# Designing a minibinder against a polymorphic toxin type 46 domain-containing protein

Target, from Pseudomonadota: MAGATFAALGTGNIGKLDINFQQRLITERKGLATSFYQESGYSIEATADHLKGIDFKAPVDVVTLNPGTDLIQFQIPEAPMGNYFALPGTPGNTLGFYTSGRVATNYVTTSDVKALRSTAASTIDHWSMKSYDWKIDAPGGGMQFFTTSKSFRGN

Starting binder: MSLKEKLIHKMGVFVQKEKAANPALSARQLGERFIEANKKDKEYEELVKFVNKNLKLKGASILIQLFR

A model of the two together, with the target as the first chain:
């Protein structure tokens, strides 16, 4: 059935269909991300950890970044390049990580780079409030790119 | 930067270096390695206790969420 993308909405019960559609999208997005992390060499447990950093109510897809694409990474000084990048101008406090001590480092792709594109989930003191005195508030909502590609040059 | 922030920065640097060398590591494994590397360092005693409690209650996923 060509052009049947909206054919399932023939009922007056649109709200219920929307909920079921959203649940299907979330499941598909989780599957896509899971495959990408595991194909990138992440263990099942490590993959589950990284899935917690994605807002699955927002789109998740695999993109190819052309050579010469400008990216930034909020990088801890003296640490090696990590696997999470953002577009220039992305506020660091939207990427769901602890920003203190990080600096924005510019990178440019040197070949085609395959990346998982997603919206960062918030990381709020939820992880530590039950057990510890320390509170960490790391809002999400920013666009992030995950890749293990090494095809980057600095500056 | 407060003392708390300096200790968390040390943890962040450790985690980033370990992840670069060993990408398959889970947050639990990263937390366990941090504890082992710092268990005899009195200066970091409170940070080690924090990581250990995080591992026991929710796993160490906070390490991935906060320092990726």
């Amino acid at each position: 059935m060509a052009g049947a993308t909206f054919a399932a909405l023939g009922t007056g019960n649109i709200g219920k269909l929307d909920i079921n559609f959203q649940q299907r999208l979330i499941t598909e997005r989780k599957g896509l991300a899971t495959s990408f992390y595991q194909e990138s060499g992440y263990s099942i447990e490590a993959t589950a950890d990284h899935l917690k950093g994605i807002d699955f109510k927002a789109p998740v897809d695999v993109v190819t970044l052309n050579p010469g694409t400008d990216l930034i990474q909020f990088q801890i000084p003296e640490a090696p390049m990590g696997n999470y990048f953002a577009l220039p101008g992305t506020p660091g406090n939207t990427l769901g990580f602890y920003t203190s001590g990080r600096v924005a480092t510019n990178y440019v792709t040197t070949s085609d780079v395959k990346a998982l594109r997603s919206t960062a989930a918030s990381t709020i003191d939820h992880w530590s409030m039950k057990s510890y005195d320390w509170k960490i508030d790391a809002p999400g909502g920013g666009m992030q790119f995950f890749t293990t590609s090494k095809s980057f040059r600095g500056n | 930067m407060s003392l708390k922030e300096k200790l968390i920065h040390k943890m962040g640097v450790f985690v980033q270096k370990e992840k670069a060398a060993n990408p398959a590591l889970s947050a639990r494994q990263l937390g366990e390695r941090f504890i082992e590397a710092n268990k005899k360092d009195k200066e970091y005693e409170e940070l080690v206790k924090f990581v250990n409690k995080n591992l026991k209650l929710k796993g160490a996923s906070i390490l991935i969420q906060l320092f990726r």

All structures and binding effects here are computed, and only experiments could confirm them.

## Helix 4 and the C-terminus

Does the binder mutant Q16D/R68L show enhanced predicted affinity over the starting design, our reference?

Result: No, greatly diminished, with no reliable pose. Binder Gln16 in helix 1 lies against target Ala79, while terminal Arg68 hydrogen-bonds to target Gly53, Arg102 and Gln144. Leucine cannot donate side-chain hydrogen bonds, a plausible cost, though either swap could be responsible.

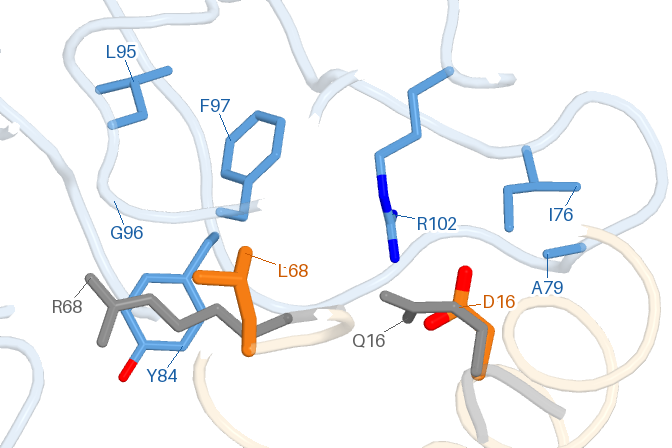
R68L and Q16D near target Ala79, Tyr84 and Arg102, with old side chains gray, new ones orange and target residues blue. Dashes in these pictures mark polar contacts in a single prediction; some don't hold up in repeat predictions, and the text doesn't count them.

If L3H and Q65L are made, does predicted binding suffer?

Result: No, it improves, and this mutant becomes the reference. Binder Leu65 gives up glutamine's hydrogen bonds to the target's Asp49 and Gly53 backbone but still packs against Lys52 and Thr123. Position 3 makes no stable contact either way, so easier burial of a nonpolar residue at 65 is the likelier explanation.

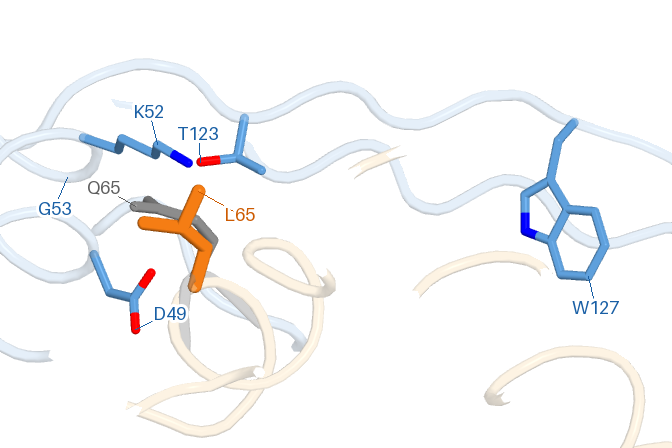
Q65L beside target Asp49, Lys52, Gly53 and Thr123.

If we introduce E46M and R68N, does predicted binding go down?

Result: Yes, it drops. In helix 3, binder Met46 keeps glutamate's contacts with target Ser131 and Tyr132. Asn68 retains its backbone bond to target Arg102 but loses Gly53, Tyr84 and Gln144, probably for lack of reach.

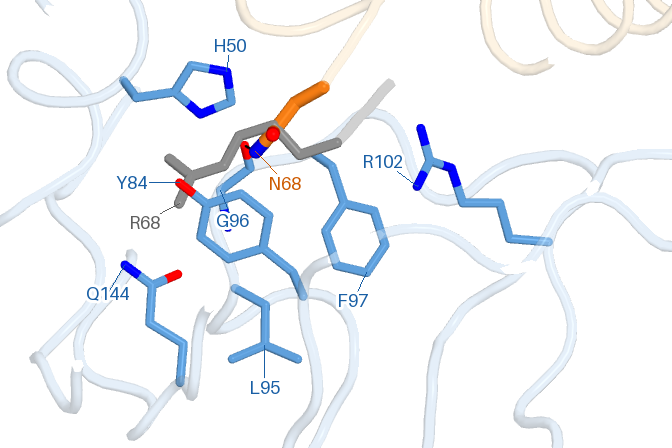
R68N near target Tyr84, Arg102 and Gln144.

Does the S61E/R68T mutant lose predicted affinity?

Result: Yes, affinity is lost. Binder Glu61 only grazes target Lys52, which serine packs against, so the opposite charges yield no salt bridge. Thr68 keeps only target Tyr84, losing arginine's hydrogen bonds.

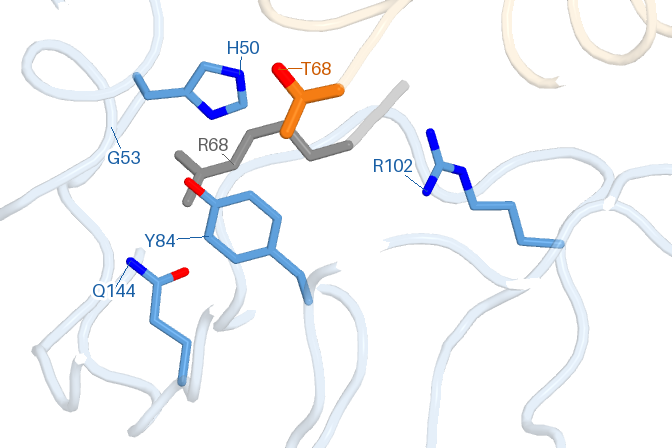
R68T near target Gly53, Tyr84 and Gln144.

## Helices 1 to 3 and their packing partners

Is the predicted effect of A20K with S26L beneficial, detrimental or neutral?

Result: Strongly detrimental, and the pose becomes uncertain. Binder Ala20 rests on target Pro80, and loop residue Ser26 on target Glu45 and Ala46. Both replacements are larger and may crowd these spots.

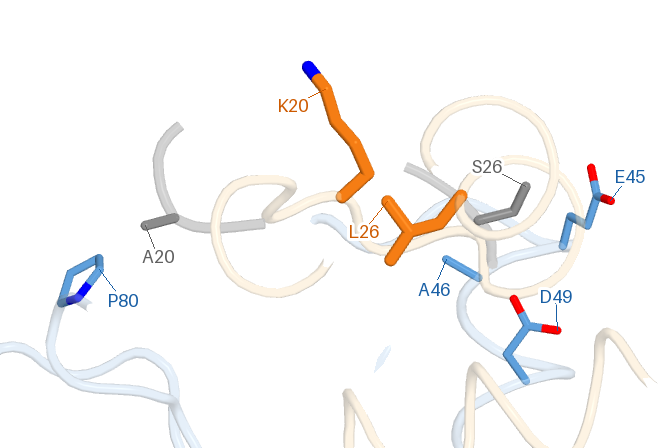
S26L and A20K overlaid on the reference pose, near target Glu45, Ala46 and Pro80.

Is E46Y with I64S bad news for predicted binding?

Result: Yes, binding suffers. Binder Tyr46 keeps target Tyr132 but loses Ser131. Ile64 packs against target Asp49 and His50, whereas serine merely brushes Asp49. The pose also shifts, perhaps because helix 4 loses that support.

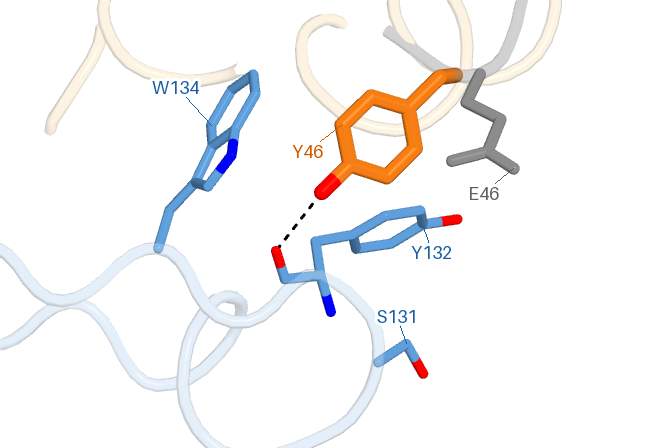
E46Y beside target Ser131, Tyr132 and Trp134.

Does the K17H/S26Q mutant show enhanced predicted affinity over the reference?

Result: No, diminished. Binder His17 stays on target Pro80 and adds a hydrogen bond to the Glu78 backbone, while Gln26 keeps serine's partners. However, binder Arg28 loses its salt bridge to target Glu45, and binder Leu47 leaves target Tyr132. A new hydrogen bond need not mean a better interface.

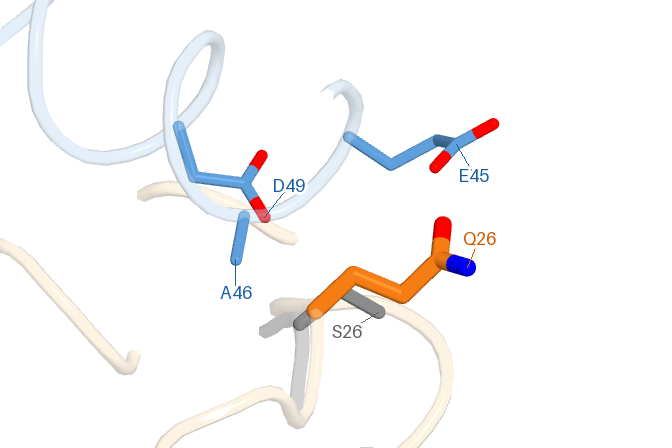
S26Q beside target Glu45, Ala46 and Asp49.

If I62L and F67Y are made in helix 4, does predicted binding suffer?

Result: No, it holds steady, and the reference stays. Binder position 62 trades target Asp125 for the more hydrophobic Trp127 and Ile136. Phe67 has only glancing contacts, while Tyr67 packs against target His50. These conservative swaps change partners without evident gain.

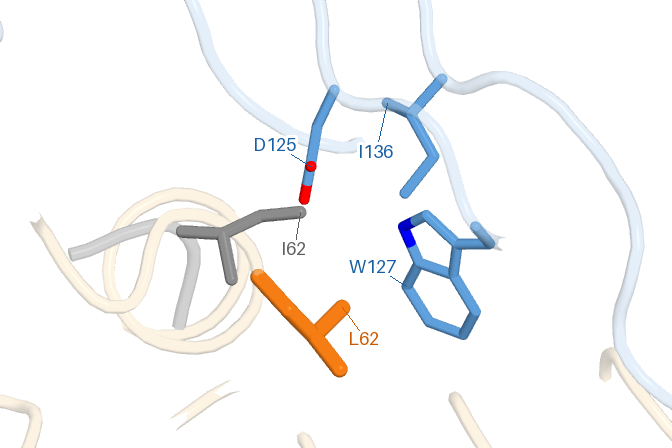
I62L near target Asp125, Trp127 and Ile136.

If we introduce R28Q and E46D, does predicted binding go down?

Result: No, it stays about level, and neither swap is kept. In helix 2, binder Gln28 forfeits the salt bridge to target Glu45, and the shorter Asp46 keeps Tyr132 but loses Ser131 on the target. The salt bridge appears dispensable here.

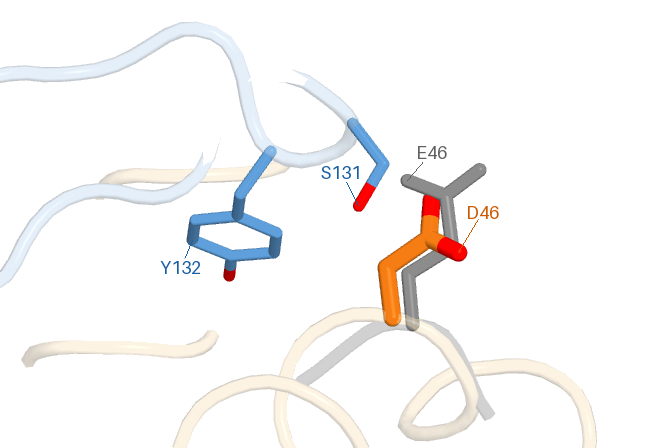
E46D beside target Ser131 and Tyr132.

## The Tyr98 patch and the Glu45 edge

Does the L66A/F67L mutant lose predicted affinity?

Result: No, affinity is roughly preserved, leaving the reference unchanged. Binder Ala66 loses leucine's packing against target Tyr98, Trp134 and Ile136, but retains the backbone-to-backbone hydrogen bond with Tyr98. Leu67 now packs against that tyrosine and may compensate.

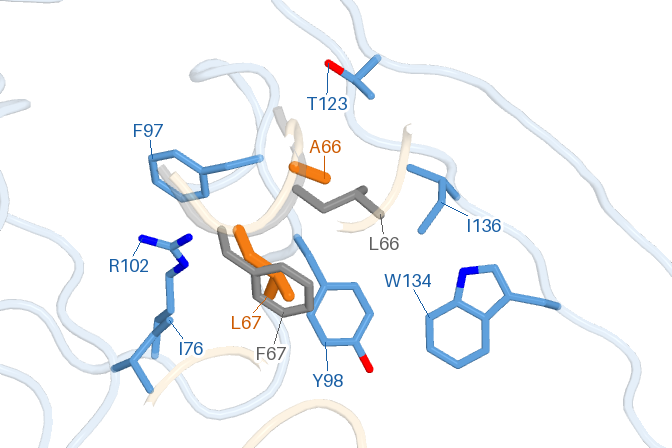
L66A and F67L near target Tyr98, Trp134 and Ile136.

Is the predicted effect of M11Y with R28N beneficial, detrimental or neutral?

Result: Severely detrimental, with no dependable pose. Binder Met11 in helix 1 has no stable target contact, and Arg28 pairs with target Glu45. Since the R28Q mutant tolerates losing that pair, tyrosine may be disturbing the binder's own packing, though the contacts cannot settle this.

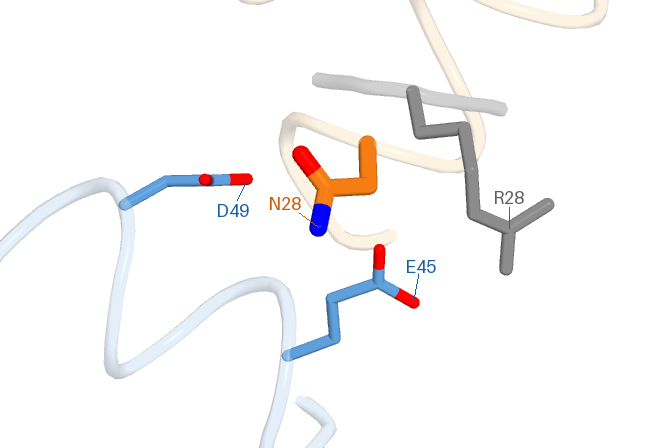
R28N overlaid on the reference pose, near target Glu45 and Asp49.

Is R28M with L66E bad news for predicted binding?

Result: Yes, binding suffers badly. Binder Met28 leaves target Glu45. Glu66 still contacts target Tyr98 and reaches Trp127 and Arg102, but loses Trp134 and Ile136. Earlier mutants tolerate losing the salt bridge or shrinking residue 66, so the likely problem is charge in a hydrophobic patch.

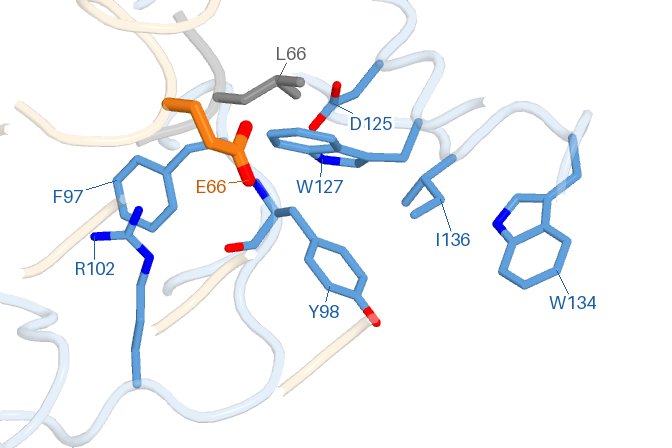
L66E among target Tyr98, Trp127, Trp134 and Ile136.

## The loop after helix 1 and the Pro80 face

Does the A24L/A27N mutant show enhanced predicted affinity over the reference?

Result: No, comparable, so neither swap is kept. Binder Leu24 exchanges a backbone hydrogen bond to target Ser43 for packing against Gly41 and Tyr42. Asn27 preserves the backbone bond to target Asp49 and adds packing there. Lost contacts at binder Lys17 and Ile64 may offset these gains.

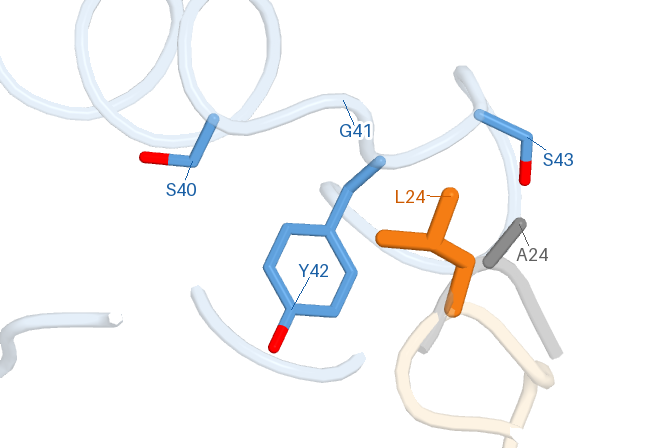
A24L beside target Gly41, Tyr42 and Ser43.

If V13S and L25E are made, does predicted binding suffer?

Result: Yes, it suffers. Binder Val13 packs against target Glu78, whereas the smaller serine only skims Ile76. Binder His9 also loses its hydrogen bond to Glu78. Position 25 hardly meets target Ala46 either way, which points tentatively to a loosened helix 1.

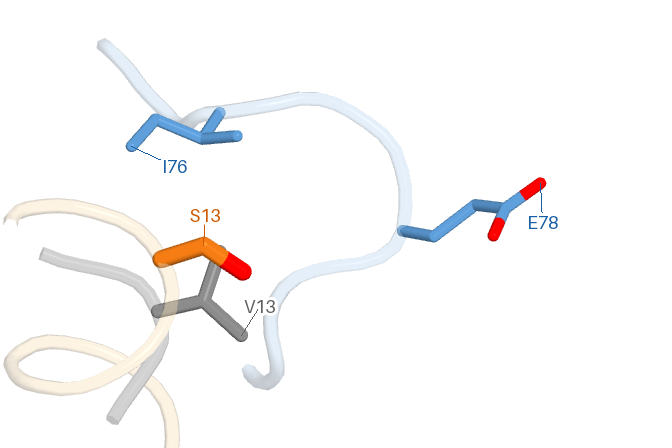
V13S near target Ile76 and Glu78.

If we introduce A20V and R68D, does predicted binding go down?

Result: Yes, it drops sharply. Binder Val20 still rests on target Pro80, but Asp68 keeps only target Tyr84. A short, acidic side chain seems a poor substitute for arginine's long reach and hydrogen-bond donors.

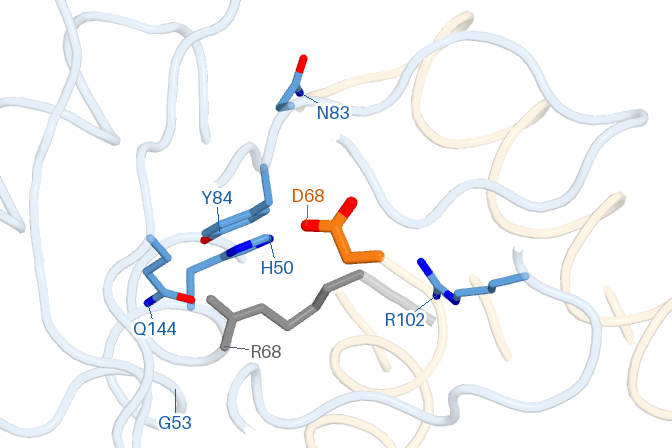
R68D near target Tyr84, Arg102 and Gln144.

## Helix 4 against His50 and Ile136

Does the I64M/L66F mutant lose predicted affinity?

Result: No, it gains affinity and becomes the reference. Binder Met64 keeps target Asp49 and His50. Phe66 packs against target Tyr98 and Ile136, giving up Trp134 and leucine's backbone bond. Elsewhere, binder Glu5 and Leu57 gain hydrogen bonds to target Ser100 and Lys52, respectively. Flexible methionine and aromatic phenylalanine may together seat the helix better.

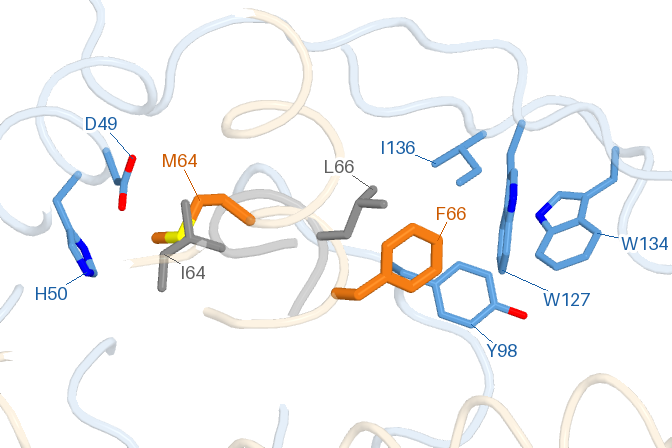
L66F and I64M near target Asp49, His50, Tyr98 and Ile136.

Is the predicted effect of L63F with F66L beneficial, detrimental or neutral?

Result: Detrimental. Binder position 63 has no stable target contact either way. Leu66 keeps target Tyr98 and gains a backbone bond to Arg102 but loses Ile136, and the hydrogen bonds from binder Glu5 and Leu57 disappear. This supports phenylalanine at 66, although L63F could contribute.

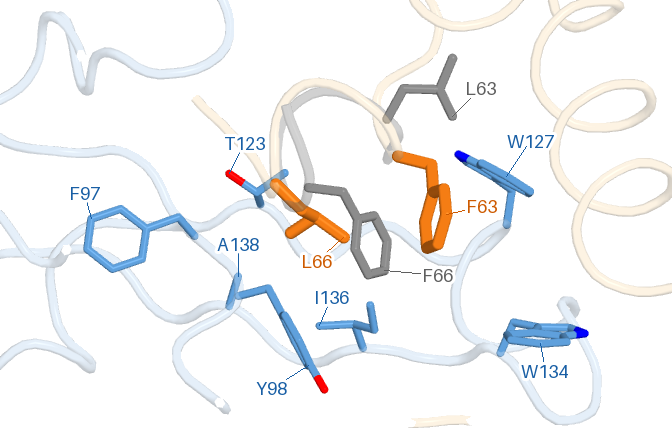
F66L and L63F near target Tyr98, Trp134 and Ile136.

## What the target wants

The best design carries L3H, I64M, Q65L and L66F, and is predicted to bind far better than the start, with a confidently modelled interface.

Its sequence: MSHKEKLIHKMGVFVQKEKAANPALSARQLGERFIEANKKDKEYEELVKFVNKNLKLKGASILMLFFR

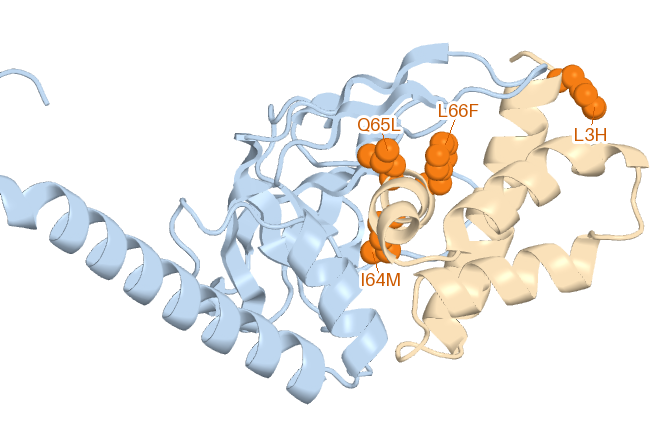
The whole final complex, with the target pale blue, the binder pale orange and side chains that differ from the start as orange spheres.

The predictions favor a hydrophobic stretch on binder helix 4. Met64 covers target Asp49 and His50, Leu65 packs against target Gly96, Phe97, Thr123 and Ile136, and Phe66 meets target Tyr98 and Ile136. Leu65 now supplies the backbone bond to Tyr98. At the terminus they favor Arg68, which lies against target Tyr84 and Phe97 and hydrogen-bonds to Gln144; every mutant replacing it fares worse.

Binder Lys4 and Ile8 cover target Tyr132 and Trp134, and Val13 offers nonpolar packing to target Glu78. Small residues appear safest at binder positions 20 and 26, while 24, 27, 46, 62 and 67 tolerate some change.

The predictions discourage charge at binder position 66, small polar residues at 13 or 64, shorter side chains at 68, and possibly tyrosine at 11. Because all swaps come in pairs, these preferences remain inferences.